Mutational analysis of a minibinder against ribonuclease P protein

The target is the ribonuclease P protein component from Corynebacterium.

Target sequence: MLSPQHRLRSTALFGKTVRKGRKKGSRTVVVYVYQGAGRAEQVPSGVDERSGAGPRVGLVVSKAVGNAVTRHRVSRYLRHAAADVLKNRSGVAGADLPSGRSPLEVPVGACIVIRALPASASASVEELSRDVHSCIRRALAA

Starting minibinder sequence: SEAAERAREARRLLRRLKRFSERFERRVAESGVSEEEYDAYEDRRNEMWEEYFERFLDGEAAEEED

Co-folded model of the target and the binder:
């Protein structure tokens, strides 16, 4: 489960992420990662952005994915996938997670938006996790 | 200009999103909400973000898939 401290709550940062972030796609998701020069804007001394020093993740799972049952399932899978990426960061001891994926160096100030595509409705949690990890890795390397 | 008008529309949608999100988060902080209420909020917020993608991002830049 993605902890509250890693939730991207700021609409302004969400908007910057999707407009100015690195965009990488896959079959099941599109991911935007924003690390930009506006780091002072990421953590102003505001209450809605003060939880912890970790990266922030936001999700978009719209009606294009399916009905409410499908959207809630996909949202749960994506929260799990995002949490796995953040737990499996470089510099975190015991990072040999069940997924077997390489740790990613996600900067503390990074903002990540995961937008589900229609194909996510029929995807397994493993496929979603692979796509999320791959997209974040590629966006960070760009 | 057409570009200026489009930018104003995008900012207006972002302001609606901001007000919607902040009002809900305030309610969560003050009194809490049920799981069903949180799910309904996320559904509505996601539709507003999808509208933003469709009107202002997808139409101007091709979606990238690697």
């Amino acid at each position: 489960m993605l902890s509250p401290q890693h939730r991207l709550r700021s609409t302004a940062l969400f908007g910057k992420t999707v407009r100015k972030g690195r965009k990488k796609g896959s079959r099941t998701v599109v991911v935007y990662v924003y690390q930009g020069a506006g780091r002072a804007e990421q953590v102003p001394s505001g209450v809605d952005e003060r939880s912890g020093a970790g990266p922030r993740v936001g999700l978009v799972v719209s009606k294009a994915v399916g009905n409410a049952v499908t959207r809630h399932r996909v949202s749960r899978y994506l929260r799990h996938a995002a949490a796995d990426v953040l737990k499996n960061r470089s510099g975190v001891a015991g990072a040999d997670l069940p997924s077997g994926r390489s740790p990613l160096e996600v900067p503390v100030g990074a903002c990540i938006v995961i937008r589900a595509l229609p194909a996510s409705a029929s995807a397994s949690v493993e496929e979603l996790s692979r796509d999320v990890h791959s997209c974040i890795r590629r966006a960070l390397a760009a | 200009s057409e570009a200026a008008e489009r930018a104003r529309e995008a900012r207006r949608l972002l302001r609606r999103l901001k007000r919607f999100s902040e009002r809900f988060e305030r309610r969560v902080a003050e009194s809490g909400v049920s799981e069903e209420e949180y799910d309904a909020y996320e559904d509505r917020r996601n539709e507003m973000w999808e509208e933003y993608f469709e009107r202002f991002l997808d139409g101007e830049a091709a979606e990238e898939e690697d």

All structures and changes in binding described here are computed predictions, and none has been checked by experiment.

Design 1. The binder mutation D43S, in helix 2, lowers predicted affinity. D43 forms a salt bridge with target R71 and a hydrogen bond with target H72, whereas the serine variant cannot be placed reliably on the target. Serine may be too short to reach these polar partners. The starting design remains the parent sequence.

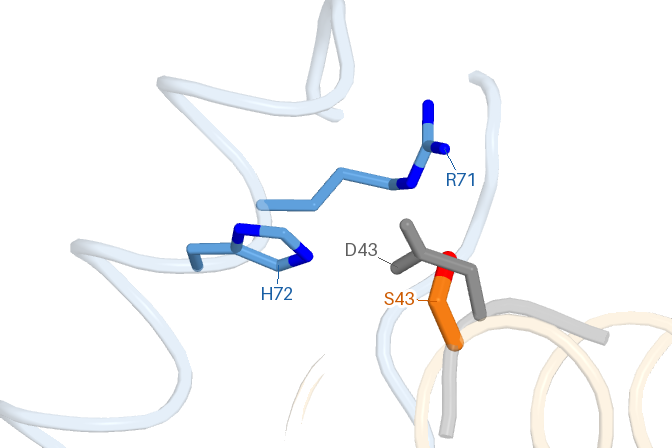
D43S beside target R71 and H72, with the old side chain in gray, the new one in orange and target residues in blue. These views use one predicted model apiece and draw its polar contacts as dashes; the text counts only contacts that most of the models share.

Design 2. With E47Q and F53N, both in helix 2, predicted binding is much weaker. In the parent sequence, E47 rests against target K63 and hydrogen-bonds to its backbone, while F53 sits among target V18, Y32, V60 and R115. The variant has no dependable bound structure. A small polar amide probably suits that largely nonpolar patch poorly, although the effects of the two mutations cannot be separated.

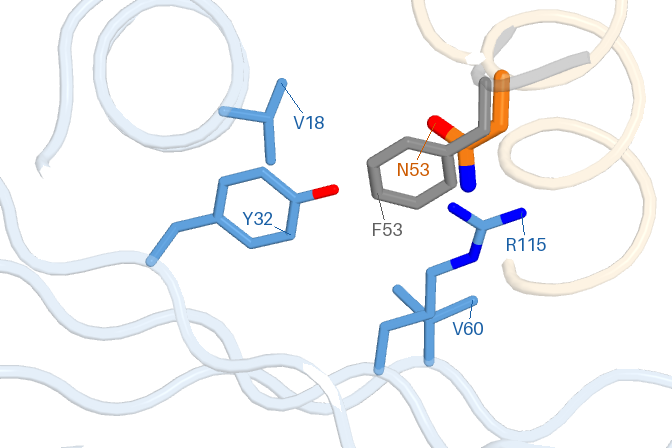
F53N with target V18, Y32, V60 and R115, the variant overlaid on the earlier design's pose.

Design 3. The pair F53Q and D58E is strongly disfavored by the calculation, which leaves the binding mode unresolved. Glutamine replaces the ring that covers target V18 and V60, and glutamate lengthens a loop side chain that pairs with target R115. Lost hydrophobic packing would explain both this design and the previous one, but D58E may contribute.

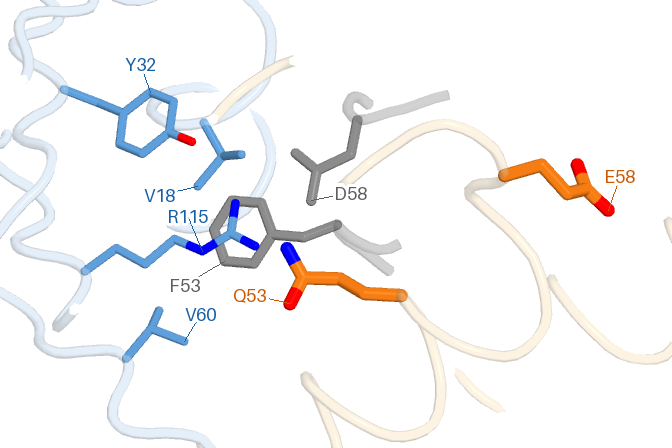
F53Q and D58E with target V18, Y32, V60 and R115.

Design 4. S21Q, in helix 1, increases predicted affinity. Serine only grazes target T11, whereas glutamine hydrogen-bonds to that residue and to the target backbone at R9 and T11. The longer side chain appears to bring its amide within reach of polar groups that serine cannot use. This design becomes the parent sequence.

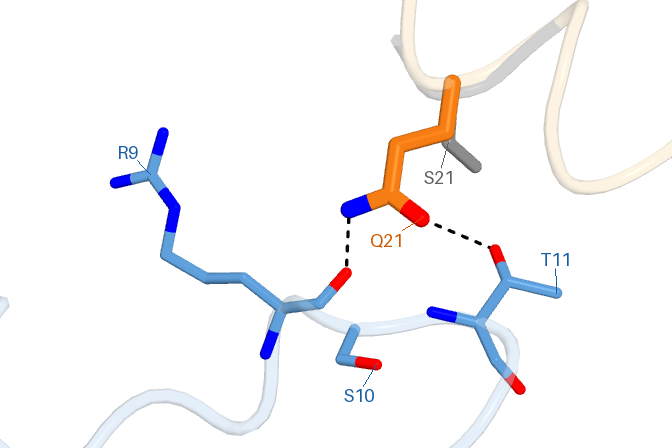
S21Q with target R9, S10 and T11.

Design 5. Adding E54Q in helix 2 and E64A in the C-terminal loop makes predicted binding much stronger. Direct contacts explain little: position 54 goes from no stable contact to brushing target R115, and position 64 trades a marginal contact with target K24 for one with target R138. Elsewhere, binder Y52 settles against target V18 and binder E63 gains packing and a salt bridge with target K24, while binder E42 loses its salt bridge to target R79. Removing two charges from a very acidic segment may let the tail rearrange, but neither mutation can be credited alone. The parent sequence now carries S21Q, E54Q and E64A.

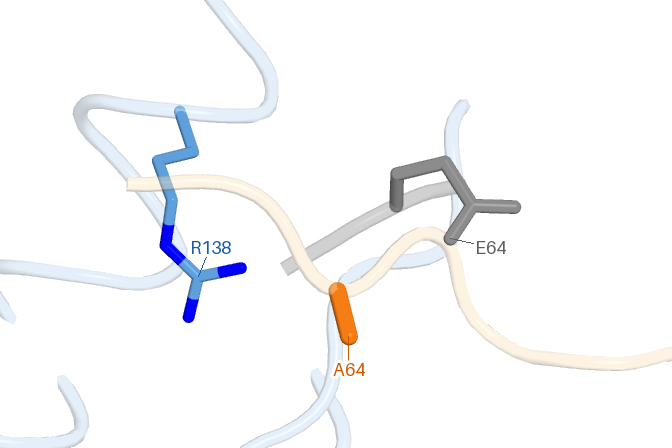
E64A with target R138, the old binder overlaid on the new pose.

Design 6. A binder with W49Y in helix 2 and E60F in the loop is far less likely to bind, by the model. W49 lies against target F14, G15 and V60. Tyrosine still meets target F14 and V60, and adds target V18 and a hydrogen bond to the G15 backbone. F60 makes no lasting contact, whereas E60 has a backbone hydrogen bond with target K23. Binder Q21 also loses hydrogen bonds. The smaller ring, the altered loop or both could be responsible.

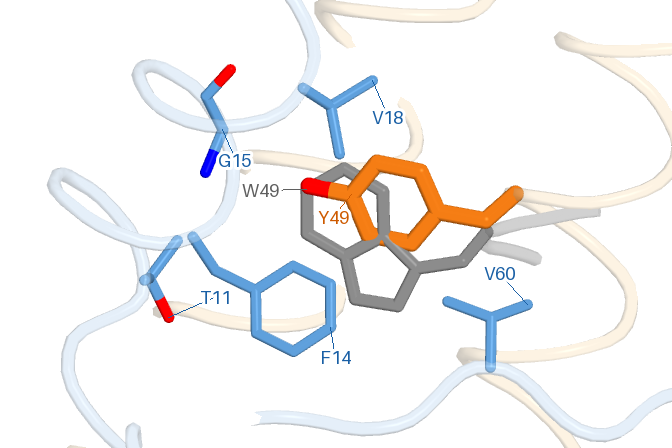
W49Y with target T11, F14, G15, V18 and V60.

Design 7. Combining D43N with W49Q sharply decreases predicted affinity, and no reliable complex emerges. The mutations remove the charge that pairs with target R71 and the indole that covers target F14, G15 and V60. Loss of that broad nonpolar face is a plausible cause, though this design does not isolate it.

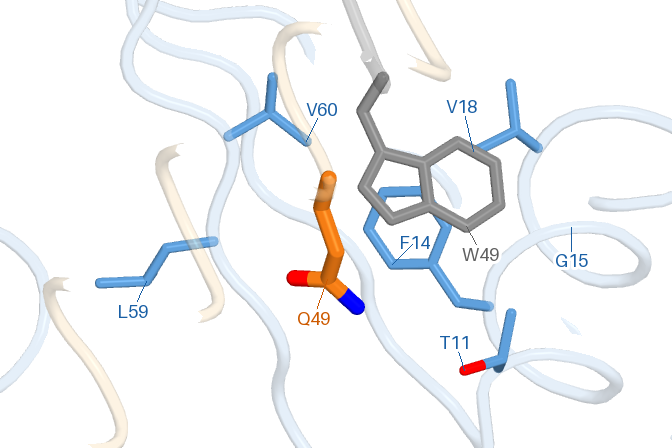
W49Q with target T11, F14, G15, V18, L59 and V60.

Design 8. E50P greatly weakens predicted binding. E50 lies against target S62, hydrogen-bonds to it and forms a salt bridge with target R115. Proline can make neither polar interaction, and because it lacks a backbone NH it probably also distorts helix 2 next to binder W49. The model finds no convincing placement for this variant.

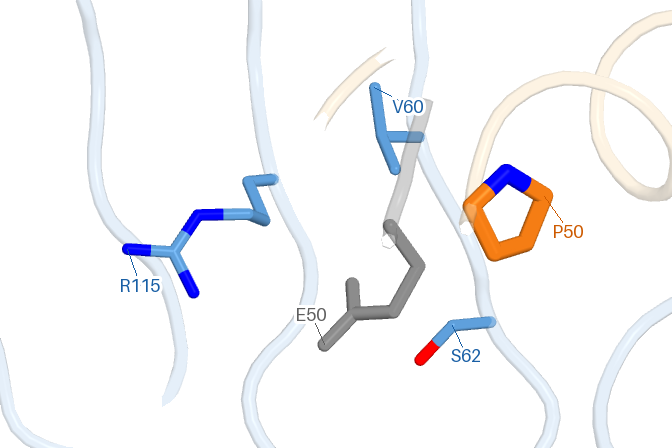
E50P with target V60, S62 and R115.

Design 9. W49Q together with L57E, both in helix 2, is disfavored by the calculation. Q49 keeps contact with target F14 and V60 but not G15. Position 57 exchanges packing against target V18 for salt bridges with target K23 and R115. Binder L14 and L17 gain contacts, while the loop loses contacts with target K23 and binder E50 loses its hydrogen bond to target S62. The new ion pairs apparently do not repay these losses.

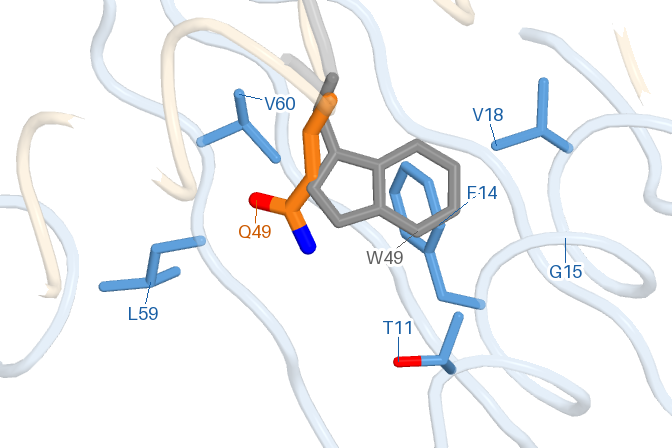
W49Q among target residues including F14, G15 and V60.

Design 10. When A29R in helix 1 accompanies W49Q, predicted affinity falls steeply. A29 has no persistent contact with the target, whereas W49 spans target F14, G15 and V60. The tryptophan is therefore the likelier loss, although the bound structure is too uncertain to show what the arginine does.

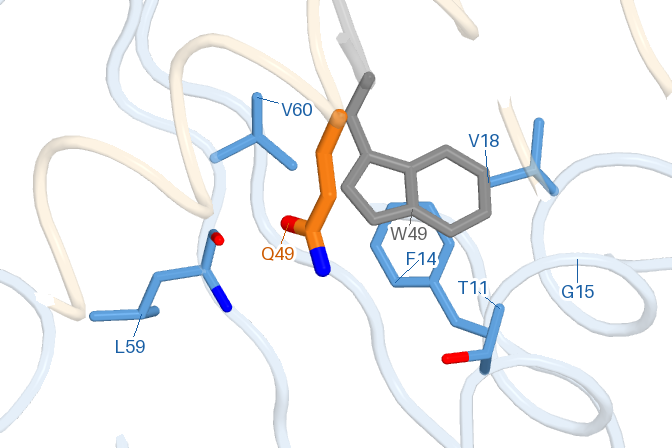
W49Q and the surrounding target residues, including F14, G15, V18 and V60.

Design 11. Y52K in helix 2 and D66Q at the C terminus make the design much less likely to bind, by the model. Y52 leans on target V18 and R19, while D66 only skims target R138. No trustworthy pose is obtained. Lysine would replace an aromatic surface with a positive charge near target R19, which may matter more than the terminal mutation.

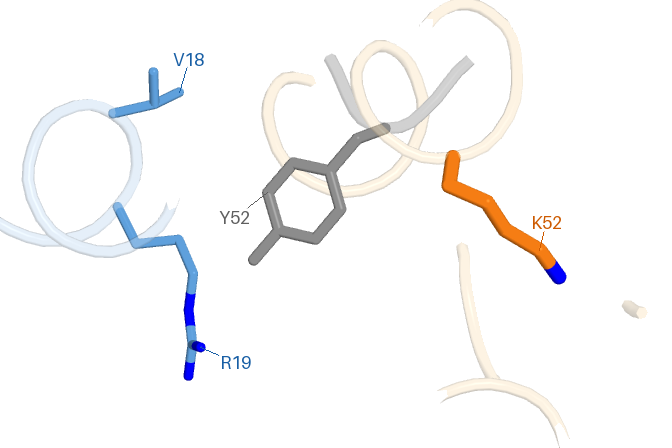
Y52K with target V18 and R19.

Design 12. With K18A in helix 1 and D43L in helix 2, predicted binding is far weaker. In the parent sequence, K18 rests on target T11 and D43 pairs with target R71. Alanine may give up the first contact, and leucine offers the arginine no polar partner. The variant does not dock reliably, and the share of each mutation is unknown.

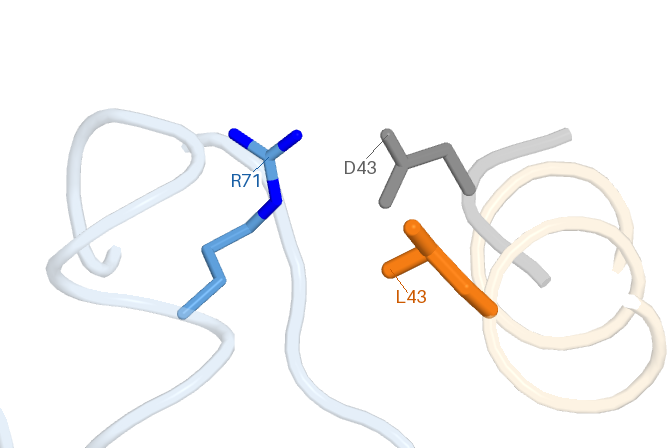
D43L with target R71.

Design 13. The loop mutations A62R and E65M leave predicted affinity about the same. A62 lies against target K23 and K24, whereas R62 brings a like charge near K23. M65 lacks the backbone hydrogen bond that E65 makes with target R138, and binder E60 and E63 also lose contacts with the two lysines. These particular tail contacts therefore seem dispensable. The parent sequence is retained.

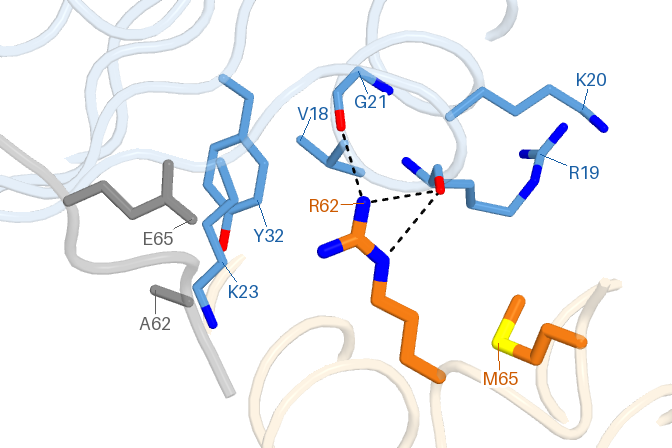
A62R and E65M with target V18, R19, K20, G21, K23 and Y32, the old binder overlaid on the new pose.

Design 14. F53I produces no clear change in predicted binding. Isoleucine keeps the contacts with target V18 and R115 but gives up target Y32 and V60. Binder L57 gains a contact with target R19 and binder D58 a salt bridge with target K23, while some contacts to target S62 and K23 lapse. Set against designs 2 and 3, this suggests that position 53 needs hydrophobic character more than an aromatic ring. The mutation is not carried forward.

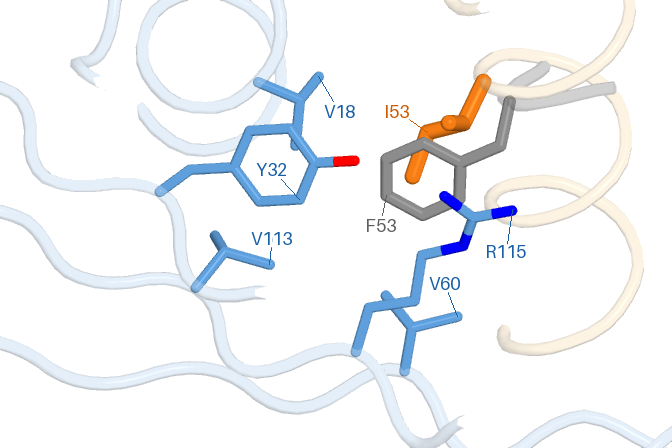
F53I with target V18, Y32, V60, V113 and R115.

Design 15. L57E alone decreases predicted affinity. Glutamate forms a salt bridge with target K23 and both touches and hydrogen-bonds to target Y32. However, target V18 loses its packing with binder positions 57 and 52, and binder Q21 loses hydrogen bonds. As in design 9, nonpolar cover for target V18 appears to be worth more than added ion pairs.

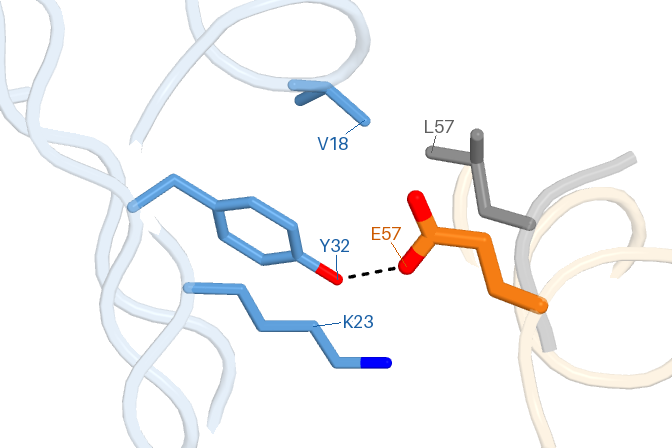
L57E with target V18, K23 and Y32.

Design 16. On its own, D43N is roughly neutral in the calculation. The salt bridge with target R71 dwindles to a glancing contact, so the charge seems unnecessary. Given the result for serine in design 1, a polar group of about aspartate's size may be what counts. The parent sequence keeps D43.

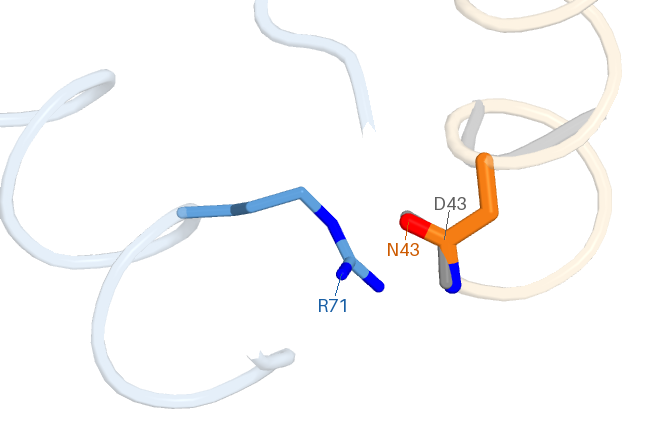
D43N with target R71.

Design 17. As a single mutation, W49Q causes a large drop in predicted affinity. Without the indole against target F14, G15 and V60, the model settles on no clear complex, probably because glutamine cannot supply a comparable nonpolar surface. This mutation is enough to account for designs 7 and 10. Why design 9 suffers less is uncertain, since L57E is itself disfavored.

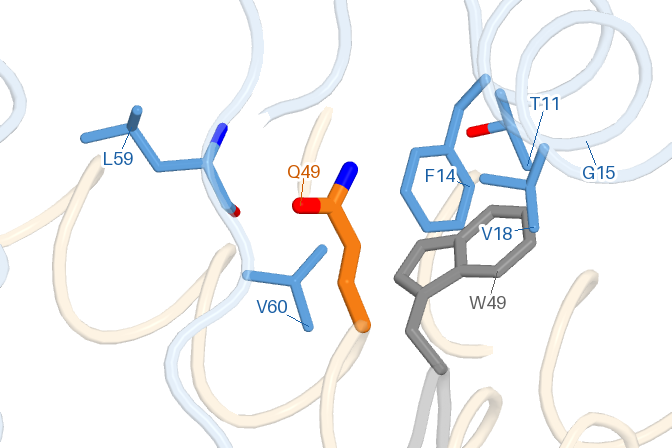
W49Q next to target T11, F14, G15, V18, L59 and V60.

Design 18. N46T, in helix 2, is heavily disfavored by the calculation. N46 touches target V61 and hydrogen-bonds to its backbone. Threonine contacts target V60, V61 and S62 but makes no such bond, and binder Y52, E60 and A62 lose contacts as well. The amide probably holds the helix in register with the target strand in a way that packing alone cannot.

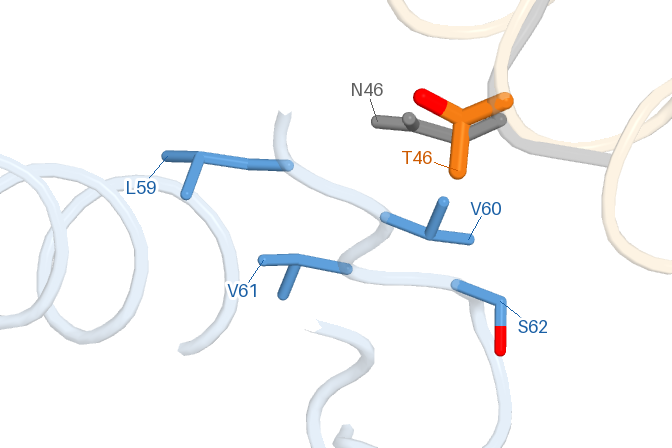
N46T with target L59, V60, V61 and S62.

The best sequence overall is design 5, which carries S21Q, E54Q and E64A. It has a confidently modelled interface and much stronger predicted binding than the starting design.

Final sequence: SEAAERAREARRLLRRLKRFQERFERRVAESGVSEEEYDAYEDRRNEMWEEYFQRFLDGEAAEAED

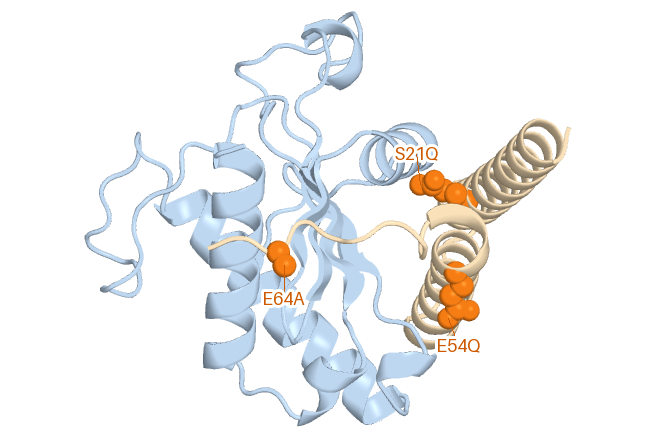
The final complex, with the target in pale blue, the binder in pale orange and side chains that differ from the start as orange spheres.

The predictions favor a binder whose second helix covers the nonpolar surface around target F14, G15, V18 and V60. They prefer tryptophan at binder position 49, leucine at 57, a hydrophobic residue such as phenylalanine or isoleucine at 53, and probably tyrosine at 52. Around this core they favor well-placed polar groups: asparagine at 46 for the backbone of target V61, glutamine at 21 for target R9 and T11, and aspartate or asparagine at 43. Binder E50 engages target S62 and R115, although its only tested replacement is proline.

Despite the target's many basic residues, the calculation prefers the neutral pair Q54 and A64 to two glutamates in the binder, and it tolerates changes at tail positions 62 and 65. The mutations to avoid, by the model, are polar or charged replacements in the hydrophobic patch, loss of the amide at 46, serine at 43 and proline within helix 2.